The target is a DUF6650 family protein from Pseudomonas.

Target sequence: MSKITGISTTFFGISWQPSNTEAEVIIRLLMHLDSKRSLALNEQGDSCHGKPVRPEWLSMSVIQIRDQTVSSMQTMSLSRPAEEIMRAMVCACNNFLSWLESNEKDEDHFMQLNIWLRDMALCIYSLCRNVQLFPGNQLYRLLQRRLPDNVKLSDLEQFKL

Starting binder sequence: SSDEEDEEAVMSLARKALKTLQKVLDGEGTIEELKKALKKVKKQAKKRVKRRLESDDDDESEEEKRRKGKKKLKNAANLSKMLLDIAIERQQ

Modelled complex:
């Protein structure tokens, strides 16, 4: 079993063919995530327009993402790979929220934000690859910015129209 | 216009088709609306491929342009089949 500390590279090797019902759940989640501006924050935690965001807004956005991911998992009995990916997303959200709630030092927030964004990018990459869907513009930028160098974003370009 | 503009036009139409799928799944849209959106994606993809084949691009052979064009059209057909299958299965 892969290590649970953060998102491991084992998600890059997971391949399965979702049923149409499972693909629907995954696509709905991906479309929701493509609308979440917290996933578009830069390395300084600023919006795409360069304006700082309030910590309360960020917390609420991460809660919304986590809750939507949980809702997706409750919609149906997911295949094991899909469940593991979504559980990793929920875990990443909860870890980040825990740091936001308890951390008194602001500089640690940027490091934790970037860990959360990288973990989310890995999960989103795995979902896109397995439903064979090229990501929307915001998610593509997230993947460009945050995927580790050993993950080939080019594997998704084969689904580009 | 340029191939990059054609690519963005195809991708913009694909995003609209995904939004239409979401509306169909939410009971706020129809399968016919989704079919129309996917026809636009296919039409724009064919237009882009035709323009690419007619361009004077010295970096690629005509055979390579044809191969890439077939791949893009296959991707558009696969997207259309996937989204329609999802929408139709939901109504059953």
């Amino acid at each position: 079993m892969s290590k649970i500390t953060g998102i491991s590279t084992t998600f890059f090797g997971i391949s399965w063919q979702p049923s149409n019902t499972e693909a629907e759940v995954i696509i709905r989640l991906l479309m929701h995530l493509d609308s979440k501006r917290s996933l578009a924050l830069n390395e300084q935690g600023d919006s795409c327009h360069g304006k700082p965001v309030r910590p309360e807004w960020l917390s609420m956005s991460v809660i919304q993402i986590r809750d939507q991911t949980v809702s997706s998992m409750q919609t149906m009995s997911l295949s094991r790979p899909a469940e593991e990916i979504m559980r990793a997303m929920v875990c990443a959200c909860n870890n980040f929220l825990s740091w936001l709630e308890s951390n008194e030092k602001d500089e640690d927030h940027f490091m934790q934000l970037n860990i959360w964004l990288r973990d989310m990018a890995l999960c989103i990459y795995s979902l896109c690859r397995n439903v064979q869907l090229f990501p929307g513009n915001q998610l593509y930028r997230l993947l460009q910015r945050r995927l580790p160098d050993n993950v080939k974003l080019s594997d998704l370009e084969q689904f580009k129209l | 216009s340029s191939d990059e503009e054609d690519e963005e036009a195809v991708m913009s139409l694909a995003r609209k088709a995904l939004k239409t799928l979401q509306k169909v799944l939410d009971g706020e849209g129809t399968i016919e609306e989704l079919k129309k959106a996917l026809k636009k994606v296919k039409k724009q993809a064919k237009k882009r491929v035709k323009r690419r084949l007619e361009s004077d691009d010295d970096d690629e052979s005509e055979e390579e342009k044809r191969r890439k064009g077939k791949k893009k059209l296959k991707n558009a057909a696969n997207l259309s089949k996937m989204l329609l299958d999802i929408a139709i299965e939901r109504q059953q």

All structures and binding changes here are computed rather than measured, and reflect how a structure prediction model judges each variant's interface.

What does K71A+E89L do to the starting binder?

It brings a predicted loss. Both positions lie in the binder's third helix. K71 only grazes the target's Q158, and alanine keeps no steady contact. E89 hydrogen bonds to the target's N20, whereas leucine rests against N20 and T21 without that bond. Losing the polar contact may be the cost, but the two swaps cannot be judged separately.

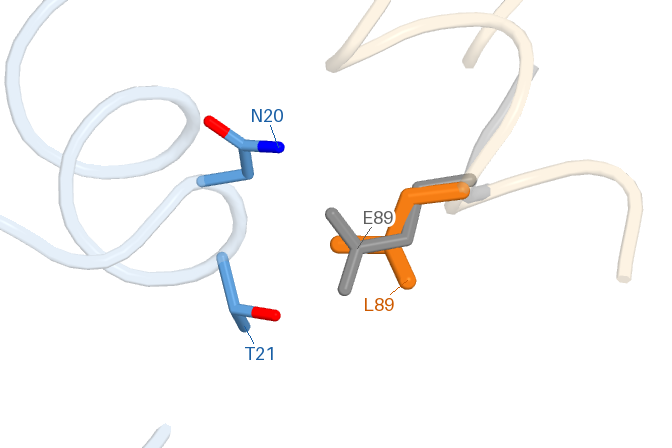
E89L is shown near N20 and T21, with the old side chain in gray, the new one in orange and the target's residues in blue. Only one of the repeated predictions is pictured each time, with dashes for its possible hydrogen bonds; the text goes by what most predictions agree on, which may be fewer bonds.

How does E89D fare?

This swap is predicted to be neutral. Aspartate is one carbon shorter than glutamate, yet it still hydrogen bonds to the target's N20 and also lies against it. Either acid seems able to serve this amide, and the starting binder remains the best design so far.

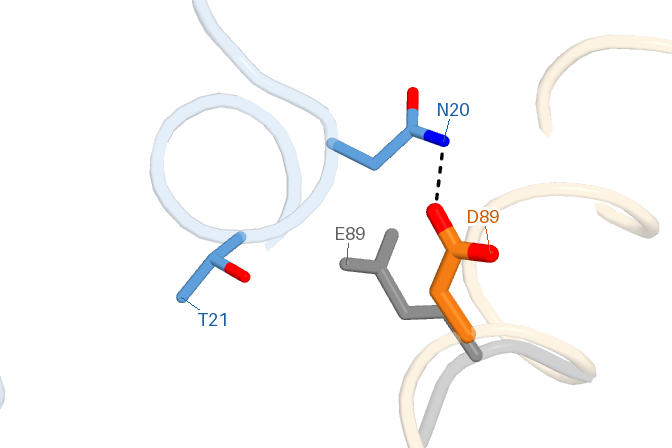
E89D is shown beside the target's N20 and T21.

What happens with I86T?

The calculation strongly disfavors it. I86, in the binder's third helix, sits against the target's E24, and with threonine the model can no longer place the binder reliably. Threonine is smaller and more polar, so it may cover the nonpolar stem of that glutamate poorly.

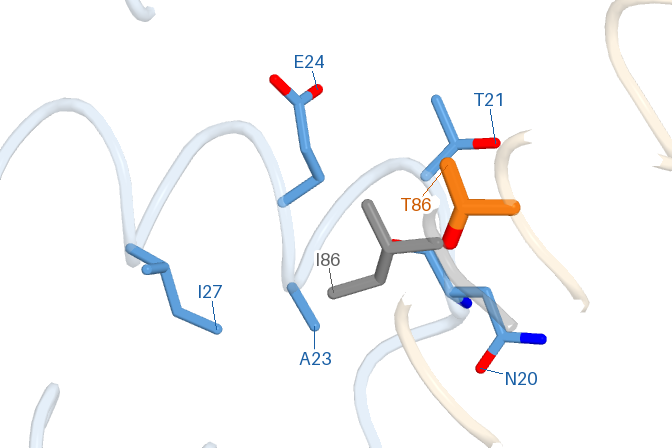
I86T is shown among the target's N20, A23, E24 and I27.

And I86V, at the same position?

The variant is predicted to bind more weakly. Valine still touches the target's E24 but has one carbon fewer than isoleucine. Since it does less harm than the similarly shaped threonine, both nonpolar character and size appear to matter here. I86 stays.

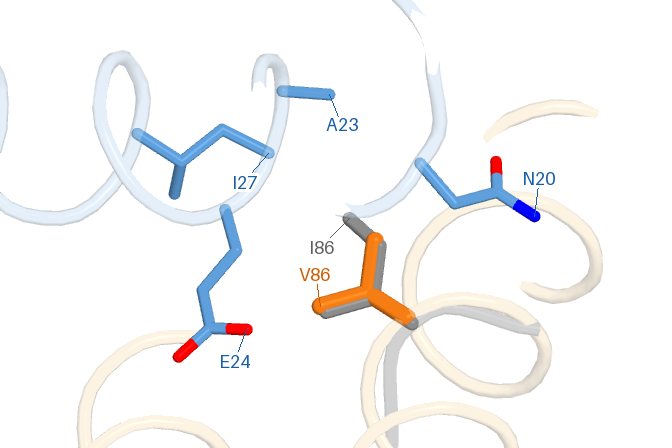
I86V is shown with the target's N20, A23, E24 and I27.

What comes of D85H?

A predicted loss follows. D85, in the binder's third helix, hardly reaches the target's N20, while histidine both leans on it and hydrogen bonds to it. The contacts do not explain this result, which shows that an added hydrogen bond need not improve a design.

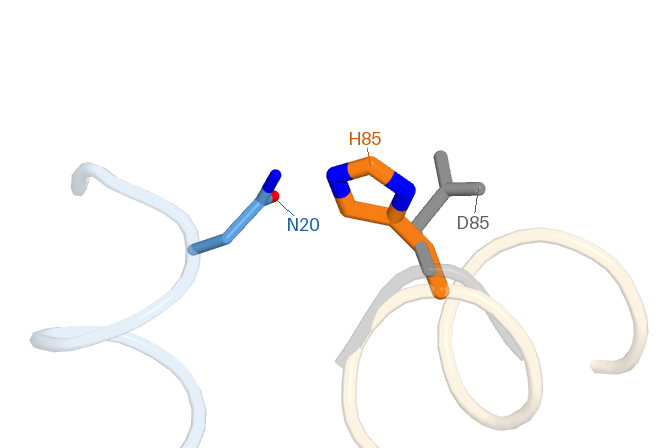
D85H is shown next to the target's N20.

How does the model respond to L25Y?

By the model, this variant is far less likely to bind. L25, in the binder's first helix, nestles against the target's E24 and R28, whose long side chains offer nonpolar surface below their charged tips. With tyrosine the binding arrangement becomes uncertain, perhaps because the rigid ring is too big for the space.

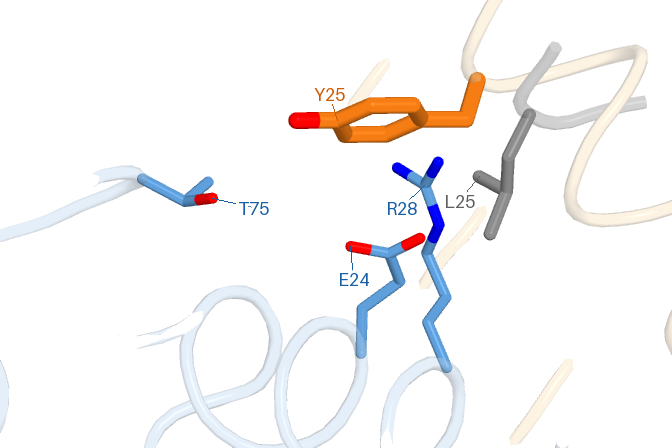
L25Y is shown with the target's E24, R28 and T75.

What is the effect of I86R+E89Y?

The pair is predicted to be strongly deleterious. It replaces two contacts of the binder's third helix, I86 against the target's E24 and the E89 hydrogen bond to the target's N20, and no dependable complex emerges. Arginine could in principle pair with E24, but two bulky replacements may crowd this patch. Either or both could be responsible.

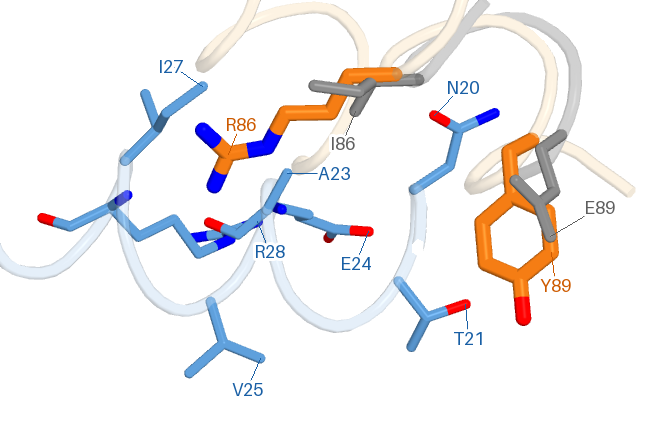
I86R+E89Y is laid onto the earlier design's pose, near the target's N20, T21, E24 and I27.

Where does A14Q+M82K lead?

It leads to a large predicted gain. In the binder's first helix, A14 scarcely meets the target's L161, while glutamine lies against it and hydrogen bonds to the backbone of the target's F134. In the third helix, M82 gives up its contact with the target's I27, and lysine hydrogen bonds to the backbone of the target's V131. The binder's M11 also loses touch with L161.

Backbone groups in and beside a loop often have hydrogen bonding capacity to spare, which long polar side chains can reach. That plausibly explains the gain, though neither swap is tested alone. Both are carried forward in the new best design so far.

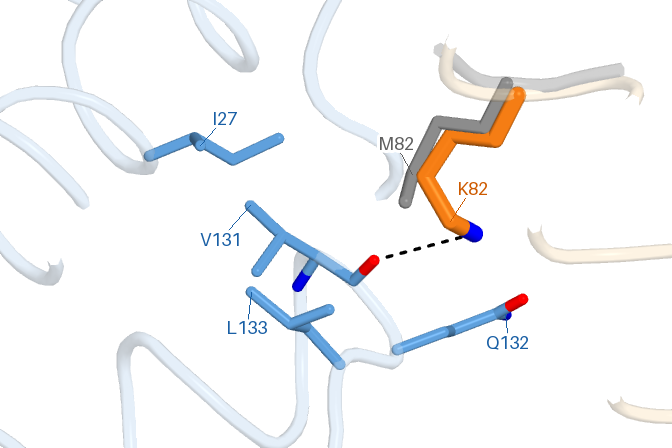
M82K is shown with the target's I27, V131, Q132 and L133.

What does E89G do on this new background?

It is disfavored by the calculation. The binder's E89 now both touches and hydrogen bonds to the target's N20, and glycine has no side chain to do either. Glycine also tends to loosen helices. Together with the neutral aspartate, this suggests that a polar partner for N20 is worth keeping.

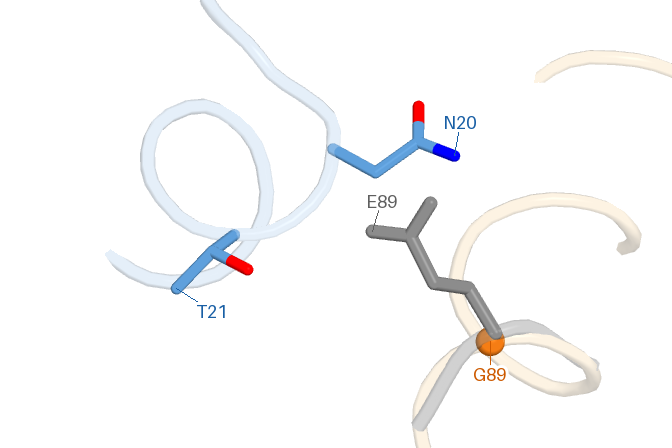
E89G is shown near the target's N20 and T21.

How does K72F+K82M compare with the best design so far?

It is predicted to bind more weakly. In the binder's third helix, phenylalanine at 72 rests on the target's L161, as lysine does. Methionine at 82 restores the contact with the target's I27 but forfeits the hydrogen bond to the V131 backbone. This fits a useful role for K82, although K72F may contribute to the loss. Both lysines stay.

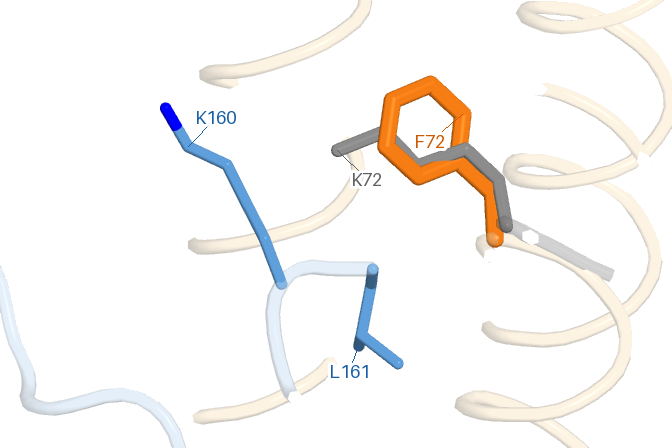
K72F is shown beside the target's K160 and L161.

What about M11T?

The model predicts a loss. M11, in the binder's first helix, lies against the target's F134, a natural match between a flexible nonpolar chain and an aromatic ring. The shorter threonine merely brushes the target's N137. The binder's Q14 also loses its bond to the F134 backbone, and its E7 no longer rests on the target's K160, so methionine may steady its neighbors too.

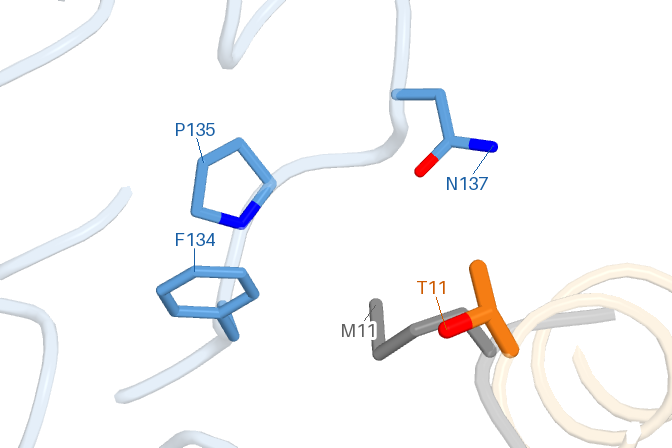
M11T is shown with the target's F134, P135 and N137.

What follows from E7I?

A large predicted loss results. E7, early in the binder's first helix, lies along the target's K160 and forms a salt bridge with it. Isoleucine cannot pair with that charge, and the model becomes unsure how the proteins meet. The salt bridge probably helps hold this end of the interface.

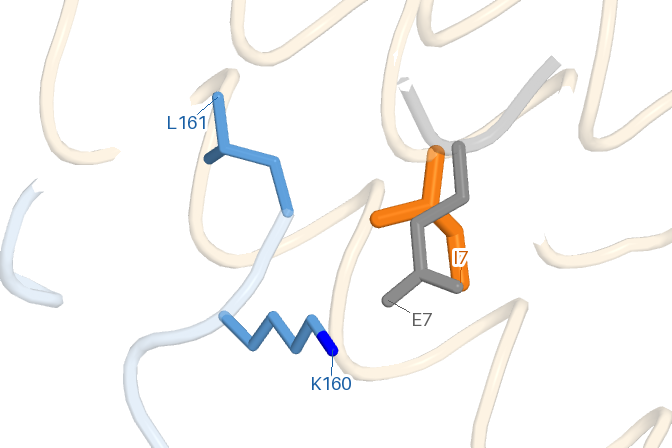
E7I is laid onto the earlier design's pose, beside the target's K160 and L161.

How is V41Y judged?

It is strongly disfavored by the calculation. V41, in the binder's second helix, makes only glancing contact with the target's L161, and the tyrosine variant has no well-defined placement on the target. Such a large ring might obstruct L161 or disturb the packing of the binder's own helices.

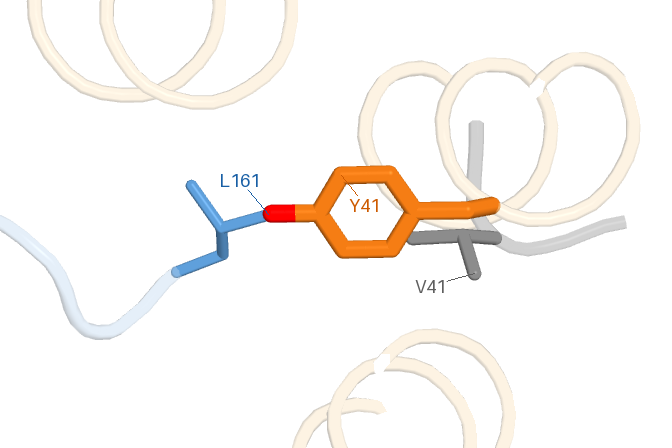
V41Y is shown near the target's L161.

What does A76M change?

The variant is predicted to bind much more weakly. A76, in the binder's third helix, is only just in reach of the target's L161. Methionine makes fuller contact, but the binder's Q14 loses its hydrogen bond to the backbone of the target's F134. The added bulk may shift the fit around L161 enough to pull that bond apart.

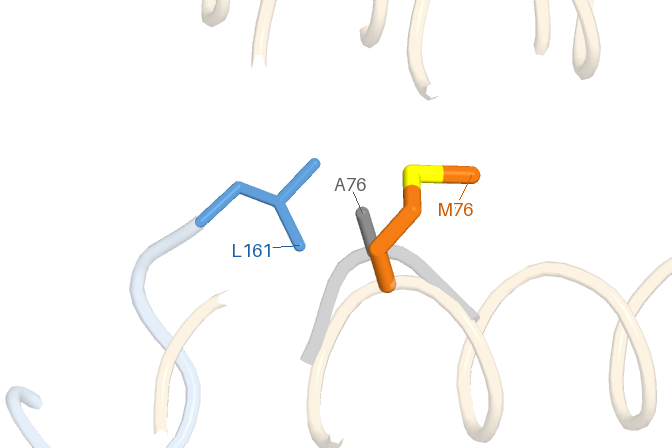
A76M is shown next to the target's L161.

How does Q14H+R90F turn out?

The model finds this variant much less likely to bind. The binder's Q14 bonds to the target's F134 backbone and touches L161. Its R90, late in the third helix, forms a salt bridge with the target's E24, though it also sits near the like-charged R28. After the swaps, the model cannot settle on a complex. Histidine may lack glutamine's reach and phenylalanine cannot form a salt bridge, but their separate effects are unknown.

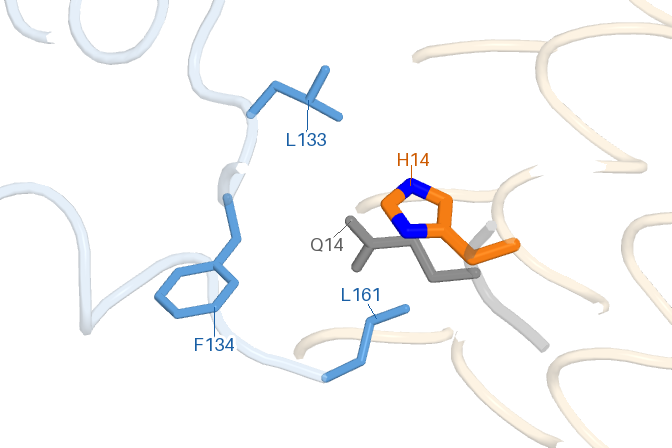
Q14H is shown with the target's L133, F134 and L161.

What does this round's Q22L do?

It is predicted to be beneficial. Q22, in the binder's first helix, touches the target's M31. Leucine keeps that contact and adds one with the target's R28, while the binder's R15 also comes to rest on M31. A nonpolar side chain likely suits the methionine and the arginine's hydrocarbon stem better than an amide does. The swap joins the best design so far.

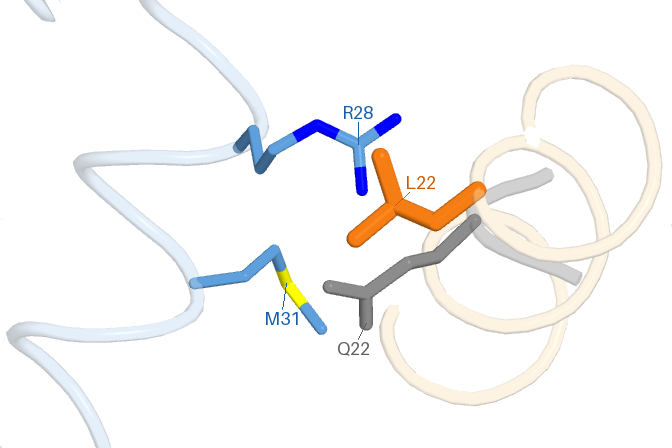
Q22L is shown against the target's R28 and M31.

And what of V41I?

The predicted binding is essentially unchanged. Like valine, isoleucine in the binder's second helix only skims the target's L161, although the binder's L79 gains a contact with that residue. The position seems to tolerate one extra carbon, unlike a tyrosine ring, and the swap is not carried forward.

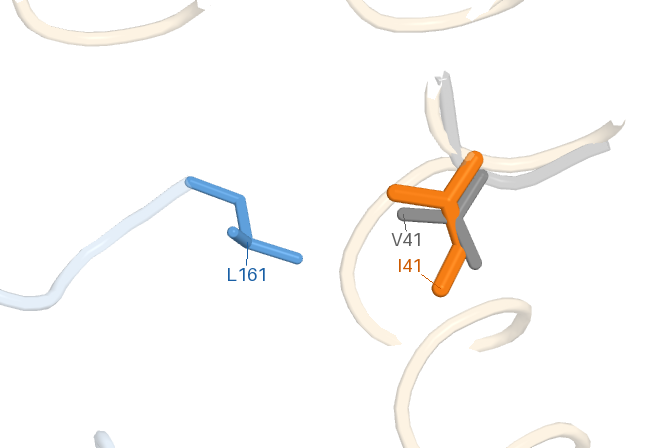
V41I is shown near the target's L161.

Which design is best overall?

It is the starting binder with A14Q+Q22L+M82K, which has a confidently modelled interface and is predicted to bind much more tightly than the start.

Final binder sequence: SSDEEDEEAVMSLQRKALKTLLKVLDGEGTIEELKKALKKVKKQAKKRVKRRLESDDDDESEEEKRRKGKKKLKNAANLSKKLLDIAIERQQ

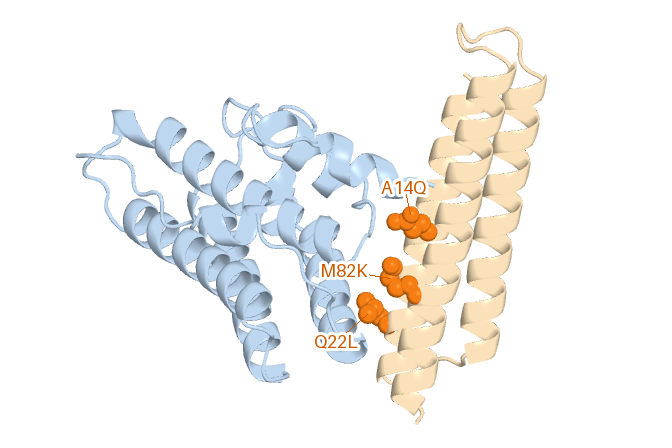
The whole final complex is shown with the target in pale blue, the binder in pale orange and the side chains that differ from the start as orange spheres.

So what does this target want from a binder?

The predictions favor an interface carried by the binder's first and third helices. Along the target helix running from N20 to D34, they favor medium-sized nonpolar side chains: the binder's L18 and L22 on M31, L25 on E24, and I86, which lies against N20 in the final model. Polar partners surround these. An acid at binder position 89 hydrogen bonds to N20, and the binder's R90, D26 and R15 pair with the target's E24, R28 and D34, though none of these three salt bridges is tested alone.

Around the target's V131 to F134, the predictions favor long polar side chains that reach the backbone, as the binder's Q14 and K82 do, with its M11 against the F134 ring. At the target's tail, they favor an acid at binder position 7 facing K160. The binder's K72 and N75 also hydrogen bond to the tail's backbone in the final model, and its V10 touches L161.

The calculation disfavors tyrosine at binder positions 25 and 41, methionine at 76, histidine at 85, threonine at 11, a smaller side chain at 86, and replacing the acids at 7 and 89 with isoleucine and glycine, respectively. Extra contact alone is no guarantee of a predicted gain, especially near the target's L161, where added bulk can come at the expense of an existing backbone hydrogen bond.